Engineer: The target is the MEDS domain-containing protein from Candidatus Bathyarchaeota archaeon.

Target sequence: MSGSYSLRDMVRFIRELAPKRNILLFHSDLEAKKKILLSYLSSSISKGHLGIYIAGEESLEQIENYITKYSRELIDRGLLKILSWDLLHHILYDWRNIVETWGKFIEECVERNLKNPRICSEMDILHKYLQSRRLIEWERLLHERLEIPSLGICSYNVETLINRREYDMLDLIKVHEYTIVTKAESAFVIHM

Starting binder: MKKKKKEKVLKELVKLIILFFFKLAKDGDDDGDDEEKKKLKKVKKKIEKIAKENGNVKIFFIIP

Structure prediction before any mutation:
């Protein structure tokens, strides 16, 4: 009898991993992904972190619907920030801009006496701005060389990755410590 | 040397991940095919076998 996980169980599992790098999330369900990411951020905020959700263009309205129902207070208090790759994609062309942007989040946390940022990103839209090779290089740079003290979840839709060639999936797994693969409330984790 | 063996394991794992997603996605209708459920259980068992046999790559199922 195979078990299924609850949203609370997934968020607790992610929190207890205590990763040193961002967690890679492979999914096939937009609704489940948003619930996982927002619940992880809400849990992180309750622990004293600044929460940041970087959305793709298609999900901003959907995220706003969830936020109105579950997270409006956190946004109003500046504890949860909703950002868009439409506004941020320019930073991806120069790693110095990435360092500056993440650095500003960390500086805000220091000034407001918050713990280091927790950042969840919807990565699928980035194919509009970056070729696959640059996306992998971005992930590697963030995780392996910069050692920025922020953690979170980078999410990818598996159907999108397959349509753009599975070699990106392998390369992504290689540069992450933990990969969570989830579909229909079943999940497993690859620890590298 | 170790790098080549680890790469082969990861390539097999990626194939199993794709099967995991496509077996669930291709049916579109979840109430139908006992044969497809058997295939998904086989894919999960293969993933579990890889987890048991490879100490450098660990695989855990999240179970409530």
């Amino acid at each position: 009898m195979s078990g299924s996980y609850s949203l609370r169980d997934m968020v607790r599992f992610i929190r207890e991993l205590a990763p040193k790098r961002n967690i890679l999330l492979f999914h096939s369900d937009l609704e489940a992904k948003k619930k996982i990411l927002l619940s992880y951020l809400s849990s992180s905020i309750s622990k004293g972190h600044l929460g940041i959700y970087i959305a793709g263009e298609e999900s901003l309205e959907q995220i706003e619907n969830y936020i109105t129902k579950y997270s409006r207070e956190l946004i109003d208090r500046g504890l949860l920030k909703i950002l868009s790759w439409d506004l941020l994609h320019h930073i991806l062309y120069d790693w110095r801009n990435i360092v500056e942007t993440w650095g500003k989040f960390i500086e805000e946390c220091v000034e407001r006496n918050l713990k280091n940022p927790r950042i969840c990103s919807e990565m699928d839209i980035l194919h509009k701005y970056l070729q696959s090779r640059r996306l992998i290089e971005w992930e590697r740079l963030l995780h392996e060389r910069l050692e920025i003290p922020s953690l979170g979840i980078c999410s990818y839709n598996v159907e999108t990755l397959i349509n753009r060639r599975e070699y990106d999936m392998l390369d992504l797994i290689k540069v992450h410590e933990y990969t969570i693969v989830t579909k229909a409330e079943s999940a497993f984790v690859i620890h590298m | 040397m170790k790098k080549k063996k680890k790469e082969k394991v990861l390539k097999e794992l990626v194939k199993l991940i794709i099967l995991f997603f496509f077996k669930l996605a291709k049916d579109g209708d979840d109430d139908g095919d006992d044969e497809e459920k058997k295939k998904l259980k086989k894919v999960k068992k293969k993933i579990e076998k890889i987890a048991k046999e490879n100490g450098n790559v660990k695989i855990f199922f999240i179970i409530p």

Analyst: All structures and binding effects discussed here are predicted, not measured.

Engineer: With the starting binder as the reference, what does I62E in its strand do?

Analyst: It ranks about the same, so the reference stays. Isoleucine lies against target M10, F13, A187 and V189, with a backbone hydrogen bond to A187, while glutamate only grazes target E185 and S186. The contacts don't explain why that loss is tolerated.

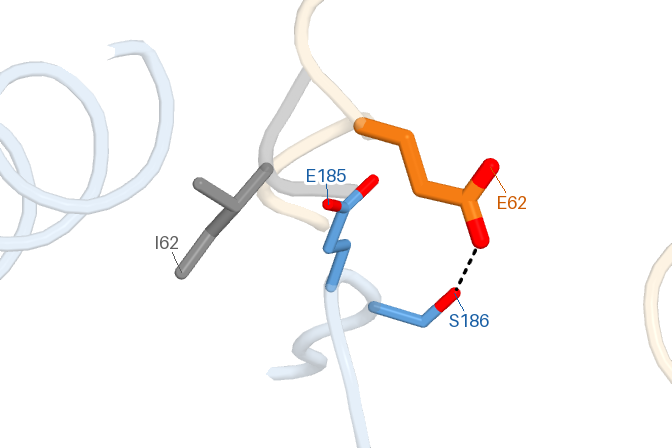
I62E near target E185 and S186, with the old binder laid onto the new pose, the old side chain gray, the new orange and target residues blue. Throughout, dashed lines are the polar contacts of just the one model drawn; only those that persist from model to model count as bonds in the text.

Engineer: What about F21L, in the first helix?

Analyst: This mutant ranks better and becomes the reference. Phenylalanine touches target F26 through S28, V158 and V181 through K183; leucine meets V181, T182 and F188. The pose shifts, bringing binder F22 against target S28, V181 and K183, so the smaller side chain may let the helix settle more favorably.

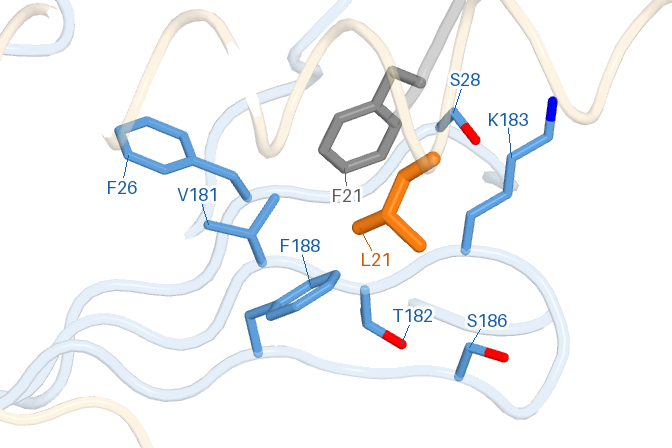
F21L among target F26, S28, V181, T182 and F188.

Engineer: And E7R in that helix, with F60T and I63D in the strand?

Analyst: The combination ranks worse and is dropped. Binder E7's salt bridge to target K174 gives way to neighboring positive charges, a plausible cause, though not isolated. Position 60 trades side-chain contact with target V189 for a backbone hydrogen bond, and position 63 loses its faint contacts.

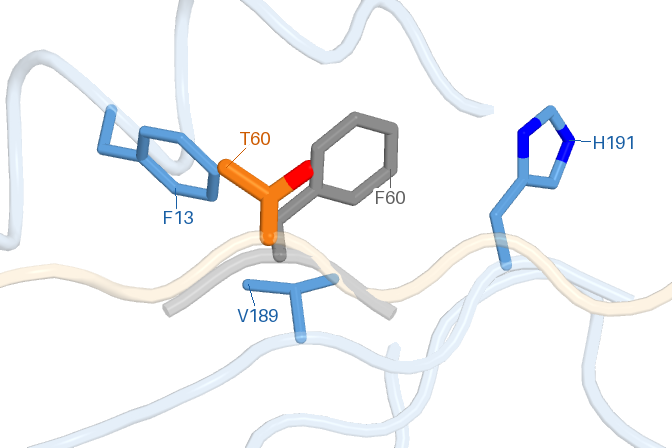
F60T beside target F13, V189 and H191.

Engineer: How does V43A, in the second helix, fare?

Analyst: It ranks far worse, and the binder can no longer be placed reliably. Valine has no consistent target contact, so it may support the binder's own fold. It stays.

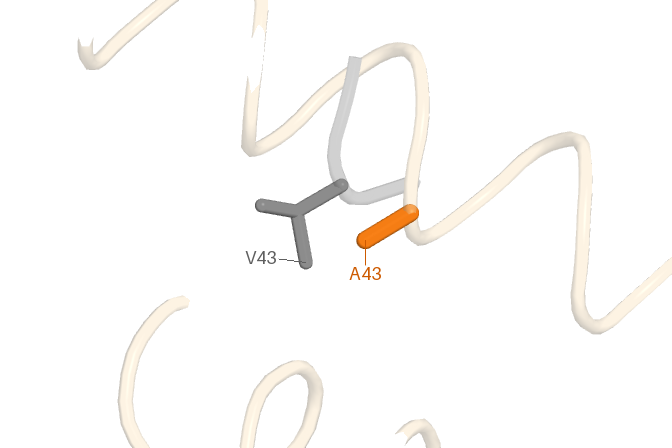
V43A laid onto the earlier design's pose, with no target residue close enough to draw.

Engineer: Suppose F60T and I63D come with I62Y.

Analyst: That ranks better, and all three carry forward. Where isoleucine now only brushes target A187, tyrosine reaches Y5, S6, L7, D9, M10, A187 and V189, and bonds to A187 through its backbone. Binder T60 hydrogen-bonds to target V189, and binder D63 to target Y5 and S186. The broad ring probably helps seat the strand, but the credit can't be divided.

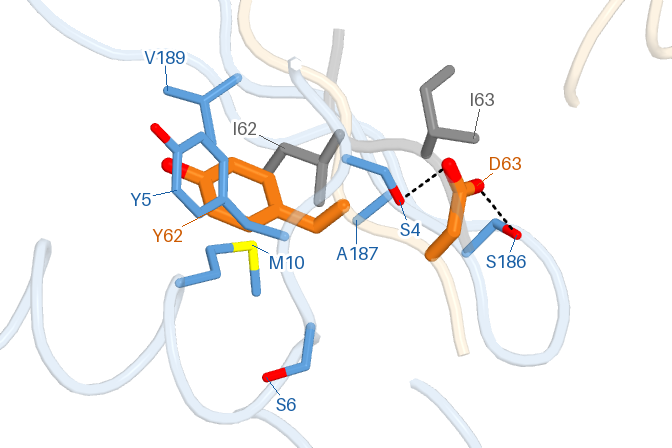
I62Y and I63D with target Y5, M10, S186, A187 and V189.

Engineer: What happens with I17R in the first helix, plus L24H and V57N in loops?

Analyst: The mutant ranks far worse, with no dependable pose, and is discarded. Binder I17 sits among target M169, V181 and F188, where burying a charge is likely costly. Binder L24 touches target K183 and binder V57 skims target I190 and H191, so those mutations may contribute too.

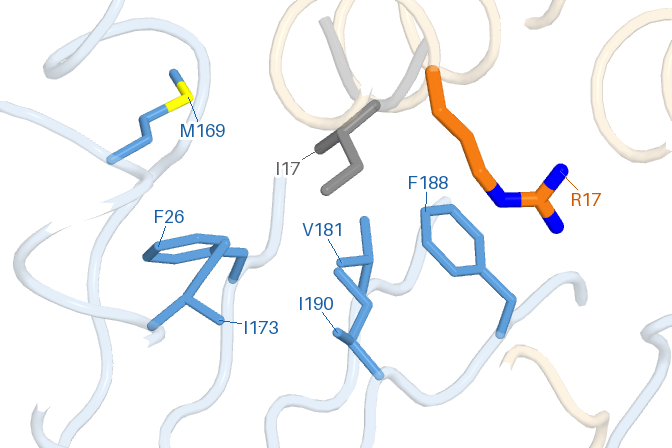
I17R amid target F26, M169, V181 and F188.

Engineer: And L21Q on its own?

Analyst: It ranks worse, so leucine remains. In the reference, leucine contacts target H27, V158 and V181, and its backbone bonds to S28. Glutamine keeps only V181 and adds a hydrogen bond to target T182's backbone, apparently too little to replace the nonpolar fit.

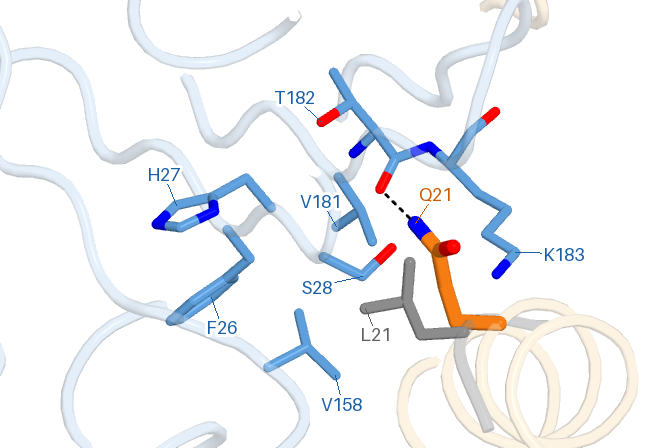
L21Q near target H27, S28, V158, V181 and T182.

Engineer: How about L10I in the first helix and P64N at the C-terminus?

Analyst: The pair ranks better, giving a new reference. Isoleucine retains target L170, K174 and M192 and adds I173. Proline simply rests against target E185, whereas asparagine, with donors proline lacks, hydrogen-bonds to E185 and L7. Either mutation could be responsible, and the gain comes despite binder E7 losing its salt bridge.

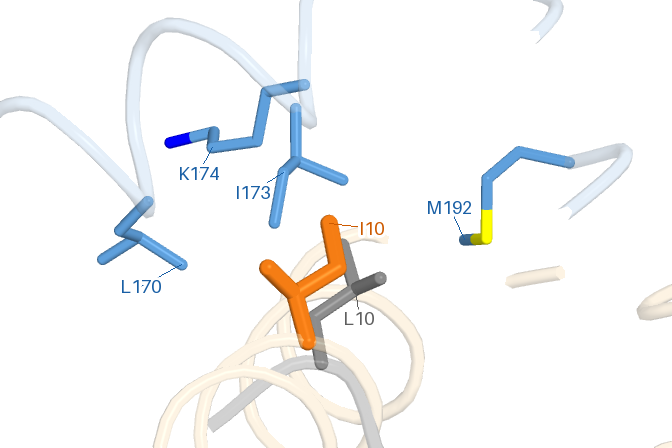
L10I with target L170, I173, K174 and M192.

Engineer: What do F20H and F22N do at the end of that helix?

Analyst: They rank far worse, yield no trustworthy pose and are rejected. Binder F20 covers target V181, T182, S186 and F188, and binder F22 covers target S28, V158 and E159. More polar replacements probably suit the nonpolar parts of these surfaces poorly.

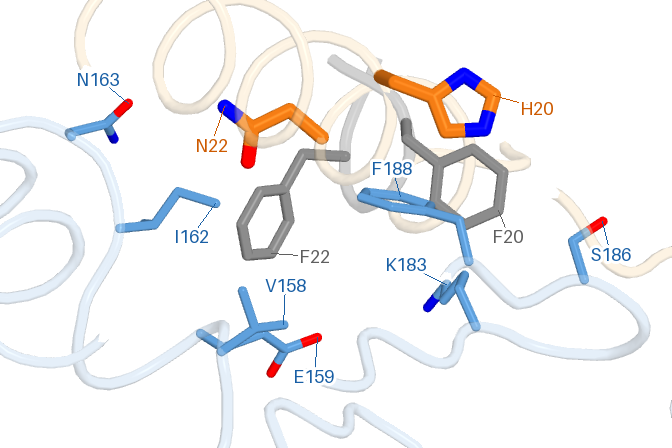
F20H and F22N near target V158, E159, I162 and F188.

Engineer: And F20I with F22Q?

Analyst: This also ranks far worse, so both phenylalanines stay. Isoleucine holds on to target F188 alone, and glutamine hardly reaches target E159 and I162. Keeping position 20 hydrophobic is not enough in this pairing.

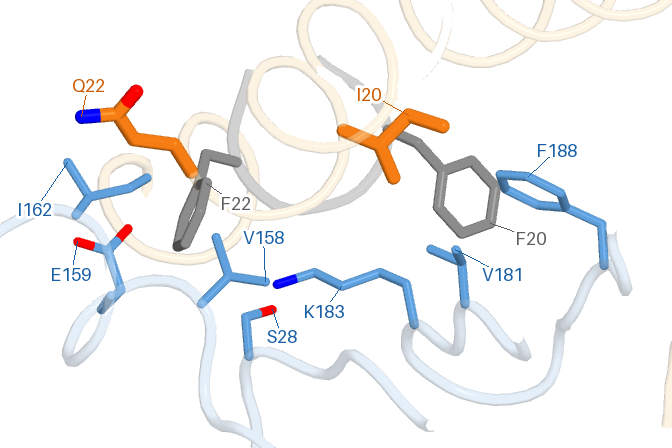
F20I and F22Q near target E159, I162, V181 and F188.

Engineer: What about I17F together with N64V?

Analyst: The mutant ranks worse and isn't kept. Position 17 exchanges target F26 and M169 for I173 and I190. Valine preserves the backbone bond to target E185 but cannot make asparagine's side-chain hydrogen bonds to target L7 and E185. Either change might account for the decline.

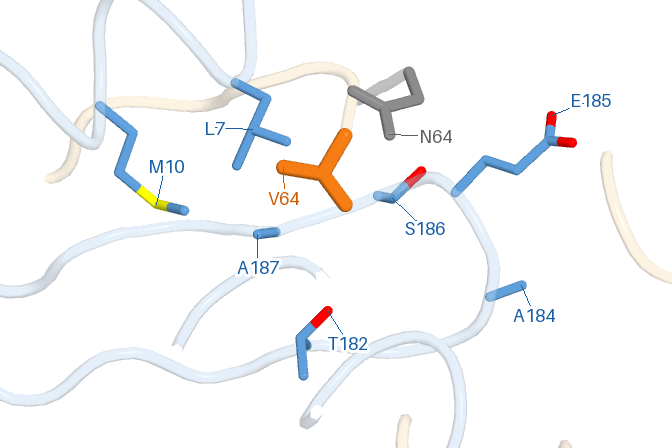
N64V by target L7, E185, S186 and A187, with the old binder laid onto the new pose.

Engineer: Take E7R, I10L and I17L, all in the first helix.

Analyst: Together they rank far worse, and the reference stands. Arginine again brings positive charge near target K174, and position 10 gives up target I173. Leucine at 17 touches the same residues as isoleucine. Repulsion and a looser fit are reasonable suspects, though neither is tested alone.

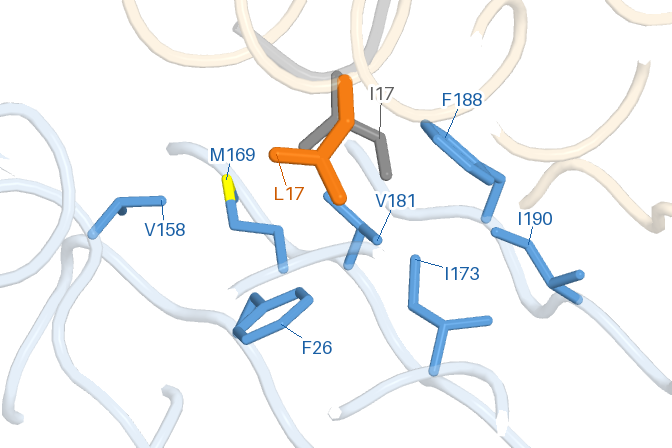
I17L among target F26, M169, V181 and F188.

Engineer: How do K23L in a loop and K45R in the second helix compare?

Analyst: They rank better, and both enter the reference. Neither lysine has a lasting target contact, nor does the arginine, but binder L23's backbone hydrogen-bonds to target K183. Leucine may favor a suitable loop shape, although an indirect effect of K45R remains possible.

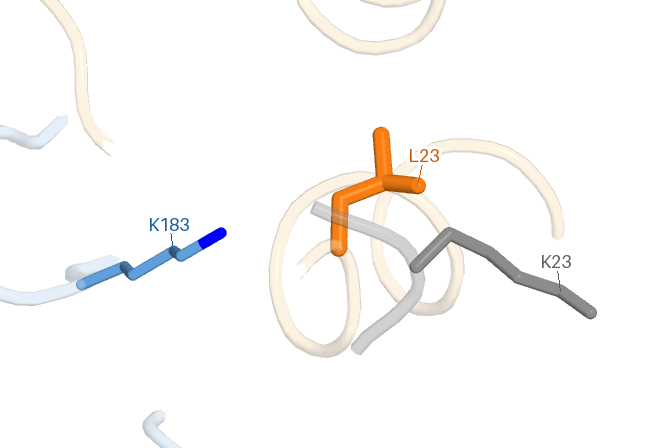
K23L beside target K183.

Engineer: And the loop mutations D27I and V57I?

Analyst: The ranking is essentially unchanged, so neither is adopted. Position 27 loses only a glancing contact with target S186, and isoleucine at 57 meets target M192 as valine does.

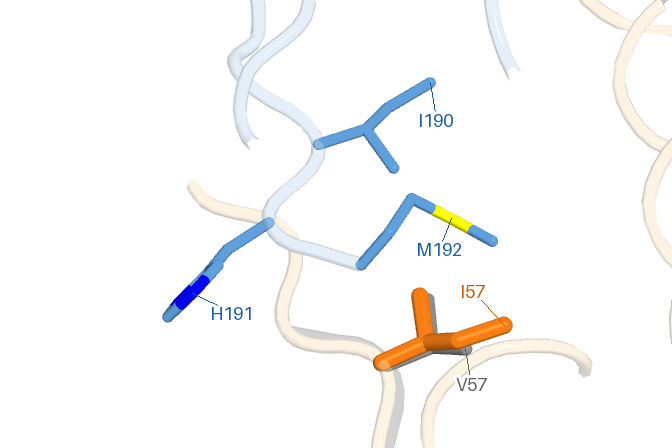
V57I near target I190, H191 and M192.

Engineer: What does I59V do in the strand?

Analyst: It ranks about level with the reference, which keeps isoleucine. Both side chains reach target F188 and I190, so the extra carbon seems to matter little.

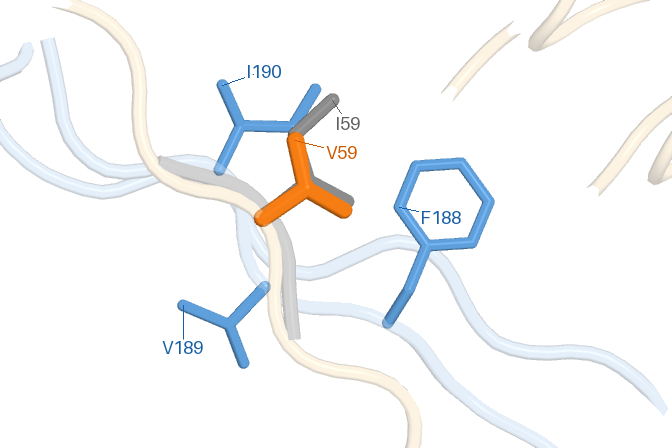
I59V alongside target F188, V189 and I190.

Engineer: What about A25Y in a loop, with Y62F?

Analyst: That mutant ranks far worse, has no credible placement and is set aside. Binder A25's backbone bonds to target K183, and a bulky ring might disrupt that loop. Y62F removes the hydroxyl from a ring lying against the target's N-terminal segment. The two effects can't be separated.

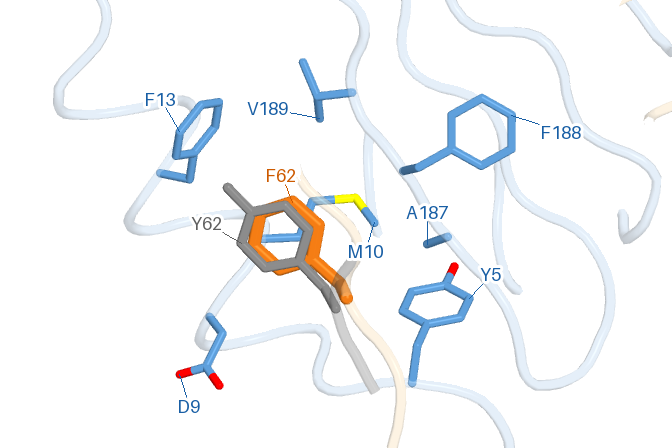
Y62F among target Y5, D9, M10 and V189.

Engineer: And F22N by itself?

Analyst: It ranks worse, so phenylalanine is retained. The ring's contacts with target S28, V158, E159 and I162 vanish, as does binder L21's backbone bond to target S28. This isolates position 22 and suggests that asparagine is too short and polar for the patch.

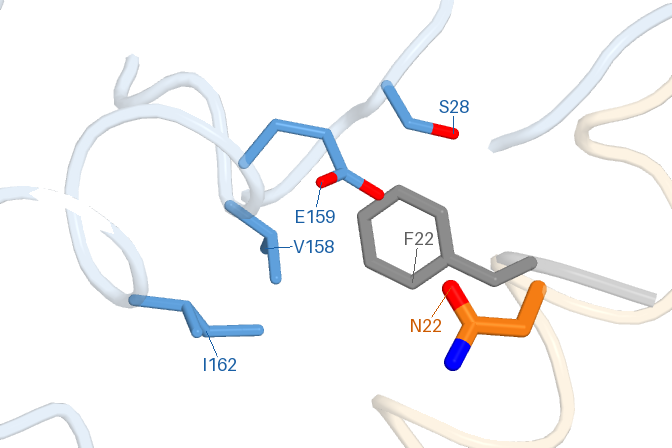
F22N with target S28, V158, E159 and I162.

Engineer: How does V57I fare with its loop neighbor N56V?

Analyst: The pair ranks far worse and is not kept. Position 56 skims target H191 and M192 before and after, while position 57 loses M192, and the binder's first helix sheds contacts with target I173, I190 and M192. Since V57I is tolerated alongside D27I, N56V or the pairing may distort the loop.

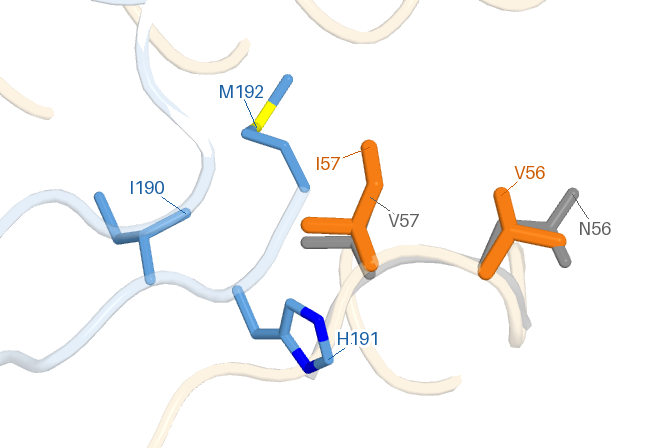
V57I and N56V near target I190, H191 and M192.

Engineer: Which design is best overall?

Analyst: The one carrying L10I, F21L, K23L, K45R, F60T, I62Y, I63D and P64N. It ranks far better than the start, and its interface is predicted with confidence.

Final binder: MKKKKKEKVIKELVKLIILFLFLLAKDGDDDGDDEEKKKLKKVKRKIEKIAKENGNVKITFYDN

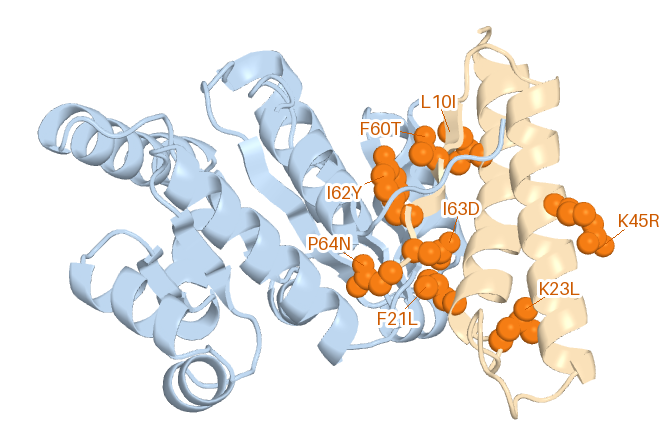
The whole final complex, with the target pale blue, the binder pale orange and side chains that differ from the start as orange spheres.

Engineer: So what does this target want from a binder?

Analyst: The predictions favor a hydrophobic helix face next to a strand that pairs with the target's own. On the helix, they favor isoleucine at 10 against target L170, I173 and M192, and isoleucine at 17 against target F26, M169 and V181. Phenylalanine suits 20, over target V181 and F188, and 22, over target V158 and I162. At 21, leucine is preferred to both a larger ring and a polar amide. Positions 21 and 22 have the clearest support, because single mutations isolate them.

Along the strand and its tail, the modelled binding uses backbone hydrogen bonds from binder positions 58, 60, 62 and 64 to target H191, V189, A187 and E185. Threonine at 60, tyrosine at 62 and aspartate at 63 are favored as a group, with hydrogen-bonding asparagine at 64 and either isoleucine or valine at 59. In the preferred loop, binder L23 and A25 offer their backbones to target K183.

The predictions argue against polar replacements at binder 21 and 22, and against trimming binder V43 to alanine, even though it has no steady hold on the target. Less directly, from combined mutants, they disfavor positive charge near target K174, arginine at binder 17, losing the phenylalanine at 20, a bulky residue at 25 and valine at 56.